The target is an acetyltransferase (GNAT) family protein from Planctomycetia.

Target sequence: MIHRDLKDVVAIDVAATGAPWSKDDYKSRLSQRNTVAMVIELPRVGRRKPVVVGSMVYQLHKQHVELERIFIKPEYQLCSFGRQLISELRSRLSRERRTRIKVTVEESNLRLLLFSQAVGFSAFESSGGRVVMEHWWNDAPSPFRDFEKRQRSGSTRSPREGRDQEGDNRIGV

Starting binder sequence: RFVEVRLLVEADSKGRKLVKEFLDLVEDAVDYLDDNKKDYEKYLEKFEKKLEKIKKKAKKLNKDDPGERLPFSVKIN

Structure prediction before any mutation:
Amino acid sequence: MIHRDLKDVVAIDVAATGAPWSKDDYKSRLSQRNTVAMVIELPRVGRRKPVVVGSMVYQLHKQHVELERIFIKPEYQLCSFGRQLISELRSRLSRERRTRIKVTVEESNLRLLLFSQAVGFSAFESSGGRVVMEHWWNDAPSPFRDFEKRQRSGSTRSPREGRDQEGDNRIGV
Amino acid sequence: RFVEVRLLVEADSKGRKLVKEFLDLVEDAVDYLDDNKKDYEKYLEKFEKKLEKIKKKAKKLNKDDPGERLPFSVKIN
């Protein structure tokens, strides 16, 4: 991400967030010893060279990870790349070391709030127009875990296909 | 001074394992520096050796696009 990717990262930040960090903001944050930056790249987008499609910046603290920035190119936002970045970050959590990811989101930034909820963050506290959201080492990766219920019925298997079954609360079969 | 990770979408399990090894190394270094360990110079030698081993593994995995396609890059003080 550093100098080679920074032009591309800044351009994507502008397109995706509406409140981008400047190139100097990136340089300042990346000079801190506990800051990690990731880019996510697509292989072979009509060429041999991968293309940068998103980025994440986070800061390592003693017992948690502070998520400072995450964004994906608008044209790729429905392709699960944001979830993939979060999944990589979640893999760094443990009971004994860094237990959770924290992100602070402006209450007016509905897109980021909804994204954070969709990938498994929950609001932890709110003050001053900001919401602190957390995802813990033992949290589920998605709030949509129970599409299929465990049932003891001896009846036939009724497959539930389609996206609209998410909210069906039938349990007692 | 910079810690940089490059994730290639649809990287195989070997590539993802190598990224995890690198992130383990980075986190150990950050934790060491937070504790203000006395053997800072000896630790840096050990860190550099581990990093070079990881870089060699990464070059083997990136046989199609050598050089700039390593899954990570780092600069150290």
């Amino acid at each position: 991400m550093i100098h080679r990717d920074l032009k591309d990262v800044v351009a994507i930040d502008v397109a995706a967030t509406g409140a981008p960090w400047s190139k100097d903001d990136y340089k300042s944050r990346l000079s801190q010893r506990n800051t990690v930056a990731m880019v996510i790249e697509l292989p072979r987008v009509g060429r041999r060279k991968p293309v940068v499609v998103g980025s994440m910046v986070y800061q390592l603290h003693k017992q948690h990870v502070e998520l400072e920035r995450i964004f994906i190119k608008p044209e790729y936002q429905l392709c699960s790349f944001g979830r993939q970045l979060i999944s990589e970050l979640r893999s760094r959590l443990s009971r004994e070391r860094r237990t959770r990811i924290k992100v602070t989101v402006e209450e007016s930034n509905l897109r980021l709030l909804l994204f954070s909820q969709a990938v498994g963050f929950s609001a932890f506290e709110s003050s001053g127009g900001r919401v602190v959201m957390e995802h813990w080492w033992n949290d589920a990766p998605s709030p949509f875990r129970d599409f299929e219920k465990r049932q003891r019925s001896g009846s036939t298997r009724s497959p539930r296909e389609g996206r609209d079954q998410e909210g069906d609360n039938r349990i007692g079969v | 001074r910079f810690v940089e990770v490059r994730l290639l979408v649809e990287a195989d399990s070997k590539g993802r394992k190598l990224v995890k090894e690198f992130l383990d190394l980075v986190e150990d270094a950050v934790d060491y520096l937070d504790d203000n360990k006395k053997d800072y110079e000896k630790y840096l030698e050990k860190f550099e050796k581990k990093l070079e081993k990881i870089k060699k593994k990464a070059k083997k995995l990136n046989k199609d696009d050598p050089g700039e396609r390593l899954p990570f890059s780092v600069k150290i003080n």

All structures and binding changes here are computed predictions, not measurements.

## Variant 1

Problem: How does the starting binder, the first baseline, fare with threonine in place of Val9 and tyrosine in place of both Arg16 and Asp65?

Solution: It ranks worse. On the binder's first strand, position 9 loses its backbone bonding to target Glu41 and its packing against Ile40 and Leu42, suggesting that polar threonine suits this greasy patch poorly. Tyr16 also forfeits a salt bridge to target Glu88.

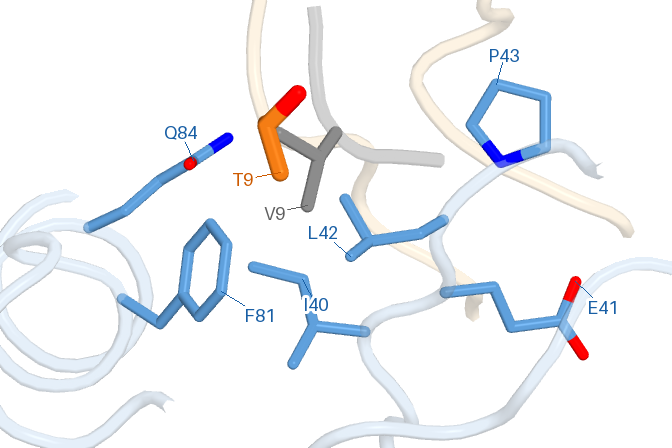
Threonine (orange) in place of Val9 (gray), with target residues including Ile40, Glu41 and Phe81 in blue. Throughout, dashed lines are the polar contacts of just the one model drawn; the text counts only contacts that most of the models share.

## Variant 2

Problem: What follows from aspartate in place of Phe2, alanine in place of Glu27 and glutamine in place of Asp31?

Solution: The calculation strongly disfavors this variant, and finds no reliable pose. Phe2 had rested against target Leu30, while the binder's helical Glu27 and Asp31 paired with target Arg92, Arg97 and Arg98. Removing those negative charges plausibly contributes.

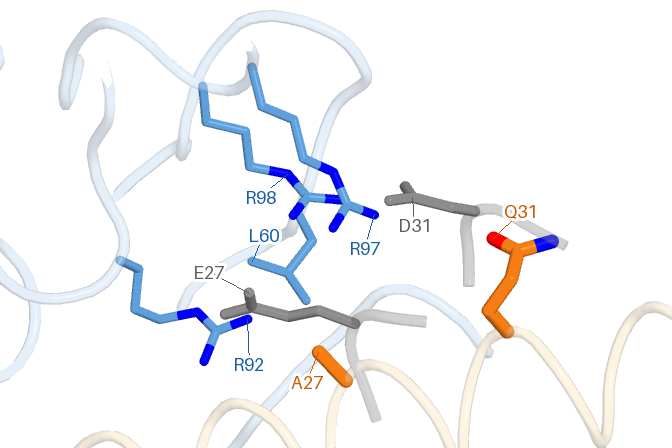
Alanine in place of Glu27 and glutamine in place of Asp31, with target Arg92, Arg97 and Arg98.

## Variant 3

Problem: What happens with arginine in place of Glu4 and glycine in place of Arg69?

Solution: Binding is predicted to weaken. Arg4 turns a like-charge encounter with target Asp5 into a salt bridge, but gives up hydrogen bonds to the target's Met1 and Ile2 backbone. Gly69 loses a salt bridge to target Glu41. The losses apparently outweigh the gain.

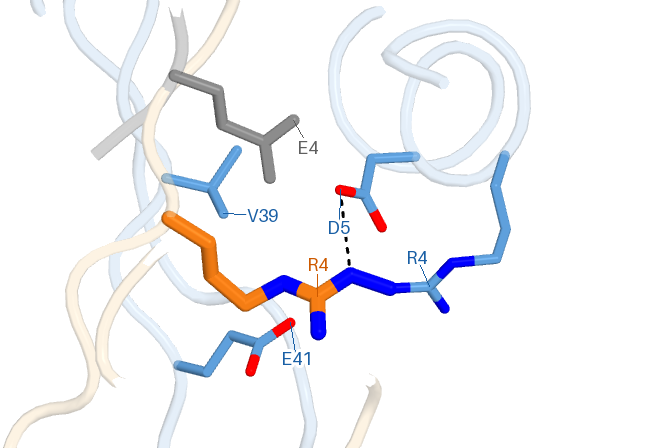
Arginine in place of Glu4 near target Arg4 and Asp5, with the old binder overlaid on the new pose.

## Variant 4

Problem: How do isoleucine in place of Leu23, tryptophan in place of Glu27 and tyrosine in place of Arg69 fare?

Solution: They rank worse. Ile23 reaches target Met38, and Trp27 spreads across target Tyr58, Leu60 and Leu89. However, the salt bridges to target Arg92 from position 27 and to Glu41 from position 69 vanish, and extra packing seemingly cannot compensate.

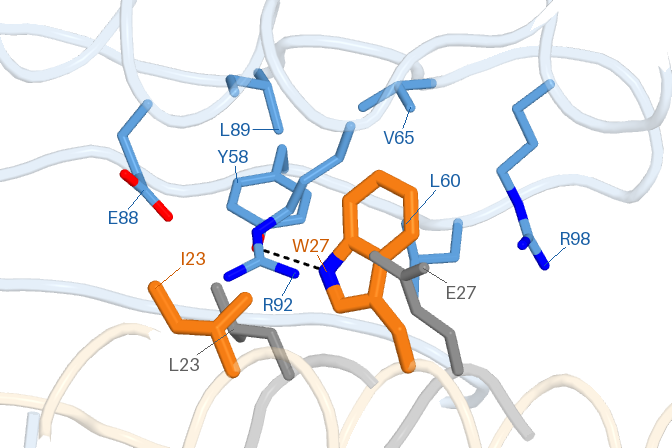
Tryptophan in place of Glu27 and isoleucine in place of Leu23, with target Tyr58, Leu60 and Arg92.

## Variant 5

Problem: What comes of tyrosine in place of Phe2, alanine in place of Val5 and serine in place of Glu68?

Solution: The variant ranks far better and becomes the baseline. The binder's strand slides along the target's: position 5 now pairs with the backbone of Thr35 and Ala37 instead of Ala37 and Val39. Tyr2 trades target Leu30 for Arg33, while loop residue 68 remains unengaged. Alanine's small size may permit this alignment, though no change is tested alone.

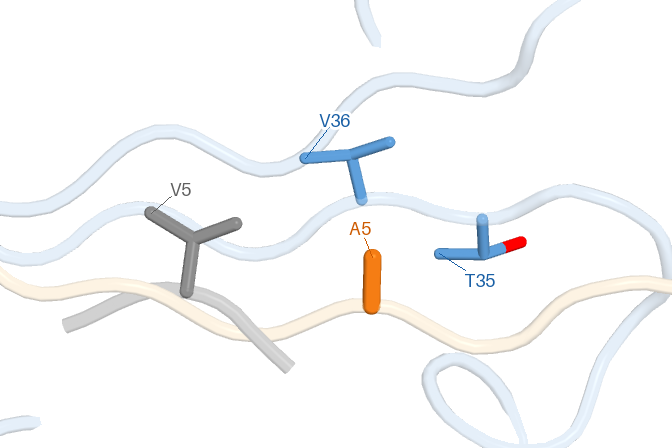
Alanine in place of Val5 beside target Thr35 and Val36, with the old binder overlaid on the new pose.

## Variant 6

Problem: How does this baseline respond to isoleucine in place of Leu7 and asparagine in place of Asp34?

Solution: Predicted binding weakens sharply. Ile7 still touches target Met38 but loses backbone pairing with Ala37, and neutral Asn34 drops the salt bridge to target Arg33. The pose moves, pulling binder Tyr2 and Val3 from their partners, perhaps because that charge pair anchored it.

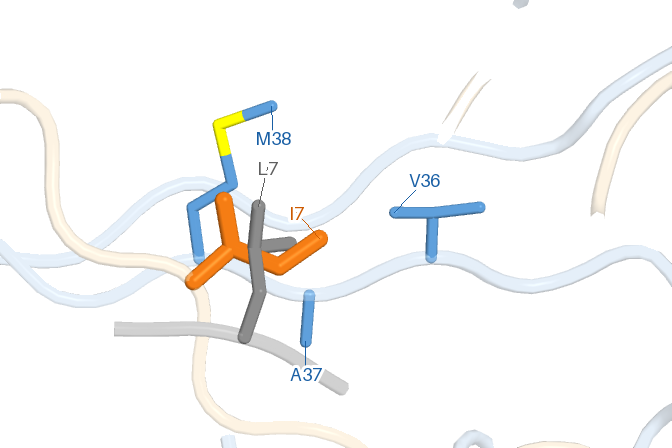
Isoleucine in place of Leu7, with target Val36, Ala37 and Met38.

## Variant 7

Problem: What about phenylalanine in place of Asp24 and glutamate in place of Asp31, both on the binder's first helix?

Solution: This ranks much worse, and its pose is uncertain. Asp24 had paired with target Arg92, and Asp31 with Arg97 and Arg98. Phenylalanine removes a charge whereas glutamate only extends one, making position 24 the likelier, though unproven, cause.

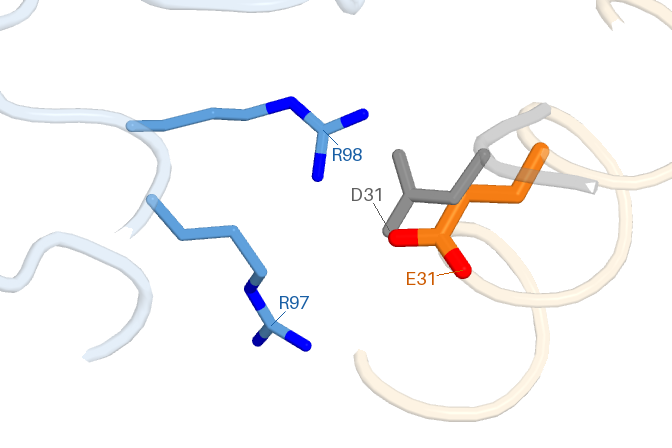
Glutamate in place of Asp31, with target Arg97 and Arg98.

## Variant 8

Problem: What is the effect of phenylalanine in place of Ala11 and tyrosine in place of Leu23?

Solution: The calculation disfavors the pair. Tyr23 adds contact with target Met38 and Glu88, but the pose changes and loop residue 11 loses its backbone bond to target Glu41 and its fit against Phe81. A ring may be too bulky there.

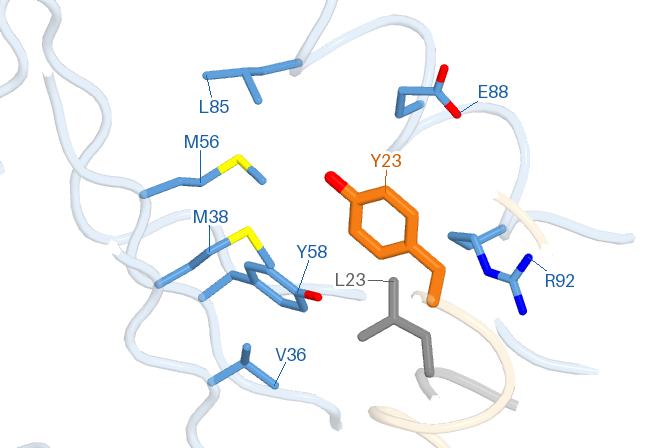
Tyrosine in place of Leu23, with target Met38, Glu88 and Arg92.

## Variant 9

Problem: How do histidine in place of Leu8 and isoleucine in place of Val9 compare with the baseline?

Solution: They are predicted to strengthen binding, and both are carried forward. Leu8 merely leaned on target Glu41, whereas His8 hydrogen-bonds to it and to target Asp5. Ile9 preserves backbone pairing and reaches target Ile40 as well as Met38. Either improved match, polar or hydrophobic, could be responsible.

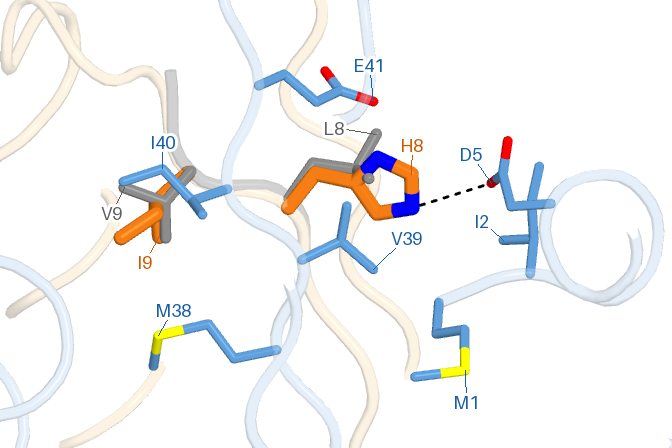
Isoleucine in place of Val9 and histidine in place of Leu8, with target Asp5, Met38, Ile40 and Glu41.

## Variant 10

Problem: What results from methionine in place of Leu7, leucine in place of Asp12 and tyrosine in place of Leu23?

Solution: The ranking is essentially unchanged, so the baseline stays. Leu12 gains packing against target Phe81 and Leu85, and Tyr23 against Met38, Met56 and Leu89. Meanwhile Met7 shifts along the target strand, and binder Arg1 and Tyr2 leave target Arg33. Gains and losses appear to cancel.

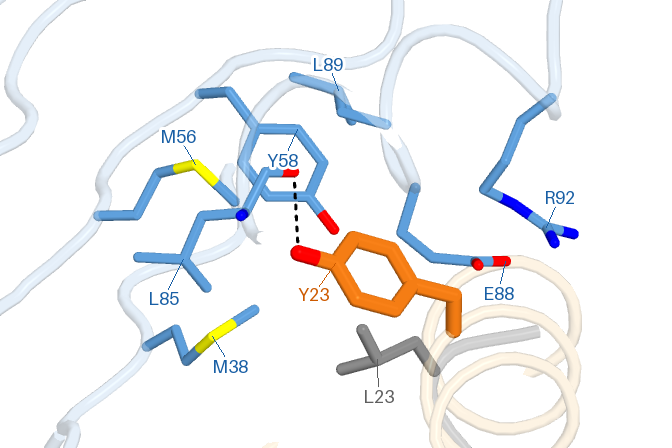
Tyrosine in place of Leu23 near target Met38, Met56 and Leu89, with the old binder overlaid on the new pose.

## Variant 11

Problem: How does the binder fare with glutamate in place of Leu7 and lysine in place of both Ile9 and Asp24?

Solution: It is heavily disfavored, with no dependable pose. Charges replace the hydrophobic side chains that covered target Met38 and Ile40, and a positive lysine replaces the partner of target Arg92. Any of these could be damaging.

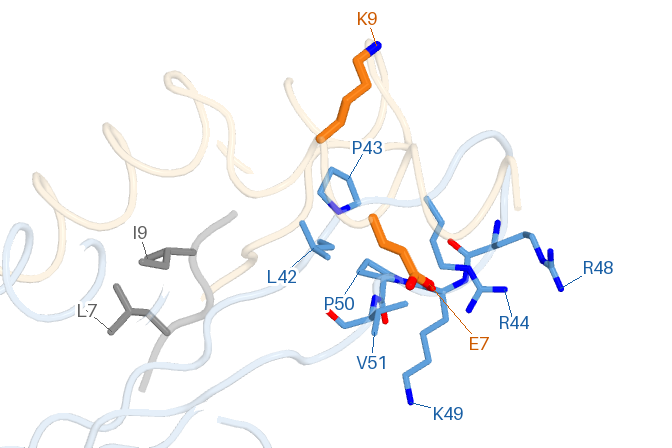
Glutamate in place of Leu7 and lysine in place of Ile9, overlaid on the earlier pose, with target Leu42, Pro43 and Pro50.

## Variant 12

Problem: What do leucine in place of Ala5 and glycine in place of Asp12 do?

Solution: They greatly weaken predicted binding. The binder repositions, and residue 5 loses target Thr35, Val36 and Ala37. Asp12 had only grazed target Pro43, so crowding by leucine seems the likelier explanation.

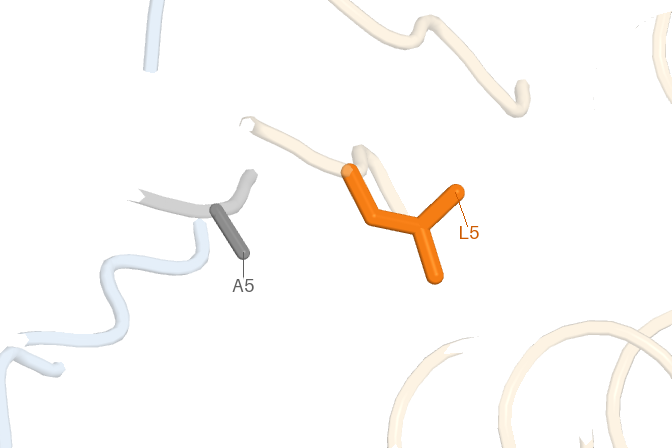
Leucine in place of Ala5, with the old binder overlaid on the new pose and no target residue close enough to draw.

## Variant 13

Problem: What happens with glutamine in place of Ala5 and histidine in place of Ala11?

Solution: The variant ranks far worse. In an altered pose, neither residue holds the target. Ala5 had nestled against target Val36, and Ala11 against Ile40, Leu42 and Phe81. Both sites probably need small side chains to let the backbones meet.

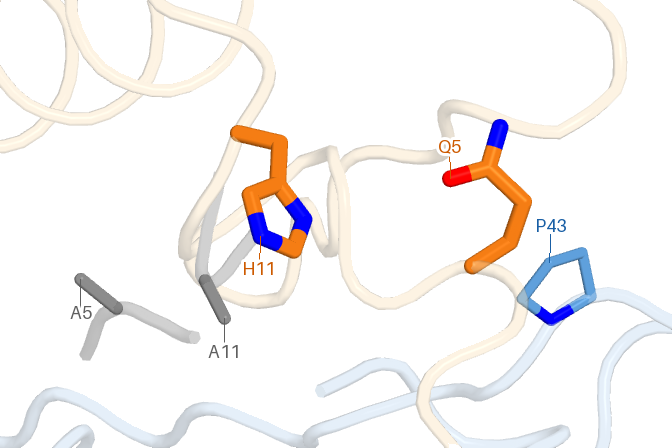
Glutamine in place of Ala5 and histidine in place of Ala11 near target Pro43, with the old binder overlaid on the new pose.

## Variant 14

Problem: How do histidine in place of Lys20 and glutamate in place of Val30 fare?

Solution: The calculation strongly disfavors them. His20 gains a hydrogen bond to target Glu88 and Glu30 a salt bridge to target Arg33, while binder residues 1 to 3 lose contacts. Putting a charge against hydrophobic target Leu60 may be costly, but the contacts do not clearly explain so large a drop.

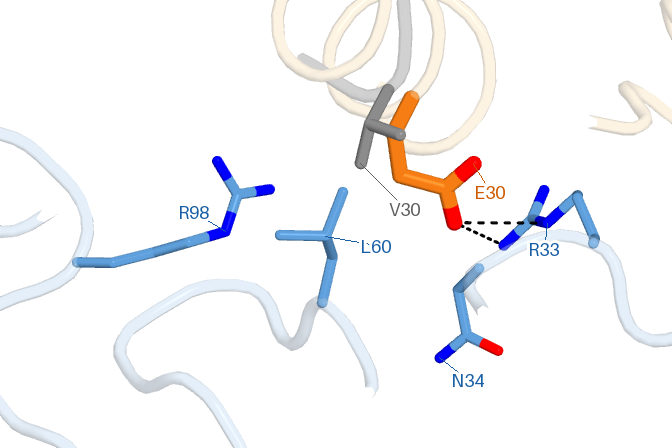
Glutamate in place of Val30, with target Arg33, Asn34 and Leu60.

## Variant 15

Problem: What follows from serine in place of His8 and proline in place of Ile9?

Solution: Predicted binding falls steeply, and the pose moves. Ser8 loses the hydrogen bonds to target Asp5 and Glu41. Pro9 touches target Ile40, Leu42 and Phe81 but lacks a backbone NH, which probably explains the lost pairing with Val39 and Glu41.

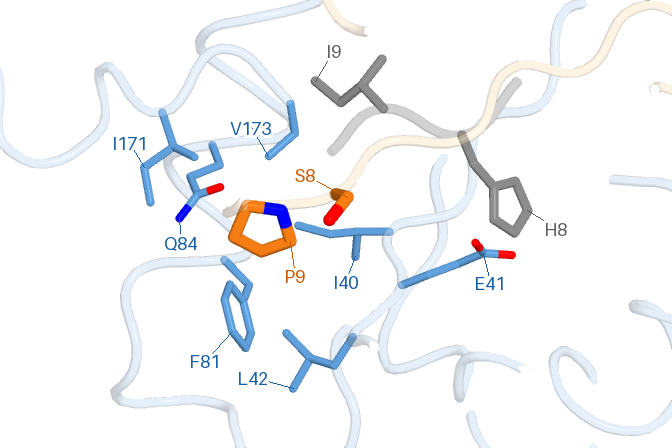
Proline in place of Ile9 and serine in place of His8 near target Ile40, Glu41 and Phe81, with the old binder overlaid on the new pose.

## The final design

Variant 9 is best overall, ranking far better than the start with a confidently predicted interface. It carries Tyr2, Ala5, His8, Ile9 and Ser68.

Final sequence: RYVEARLHIEADSKGRKLVKEFLDLVEDAVDYLDDNKKDYEKYLEKFEKKLEKIKKKAKKLNKDDPGSRLPFSVKIN

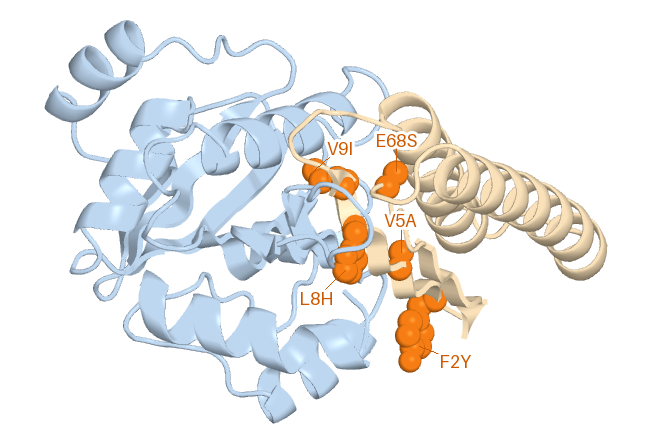
The final complex, with the target pale blue, the binder pale orange and side chains that differ from the start as orange spheres.

## What this target wants

The predictions favor a binder strand paired backbone to backbone with target Asn34 through Glu41. It does best with small residues at binder positions 5 and 11, hydrophobic ones at 7 and 9 over target Met38 and Ile40, and a hydrogen-bonding side chain at 8 facing target Asp5 and Glu41.

On the binder's helix, they favor acidic residues at 24, 27, 31 and 34 opposite target Arg92, Arg97, Arg98 and Arg33, with nonpolar Val30 against target Leu60.

They argue against bulk at binder positions 5 and 11, polar residues or proline at 9, and trading away the helix's salt bridges. Because changes always come in groups, these single-position preferences remain inferences.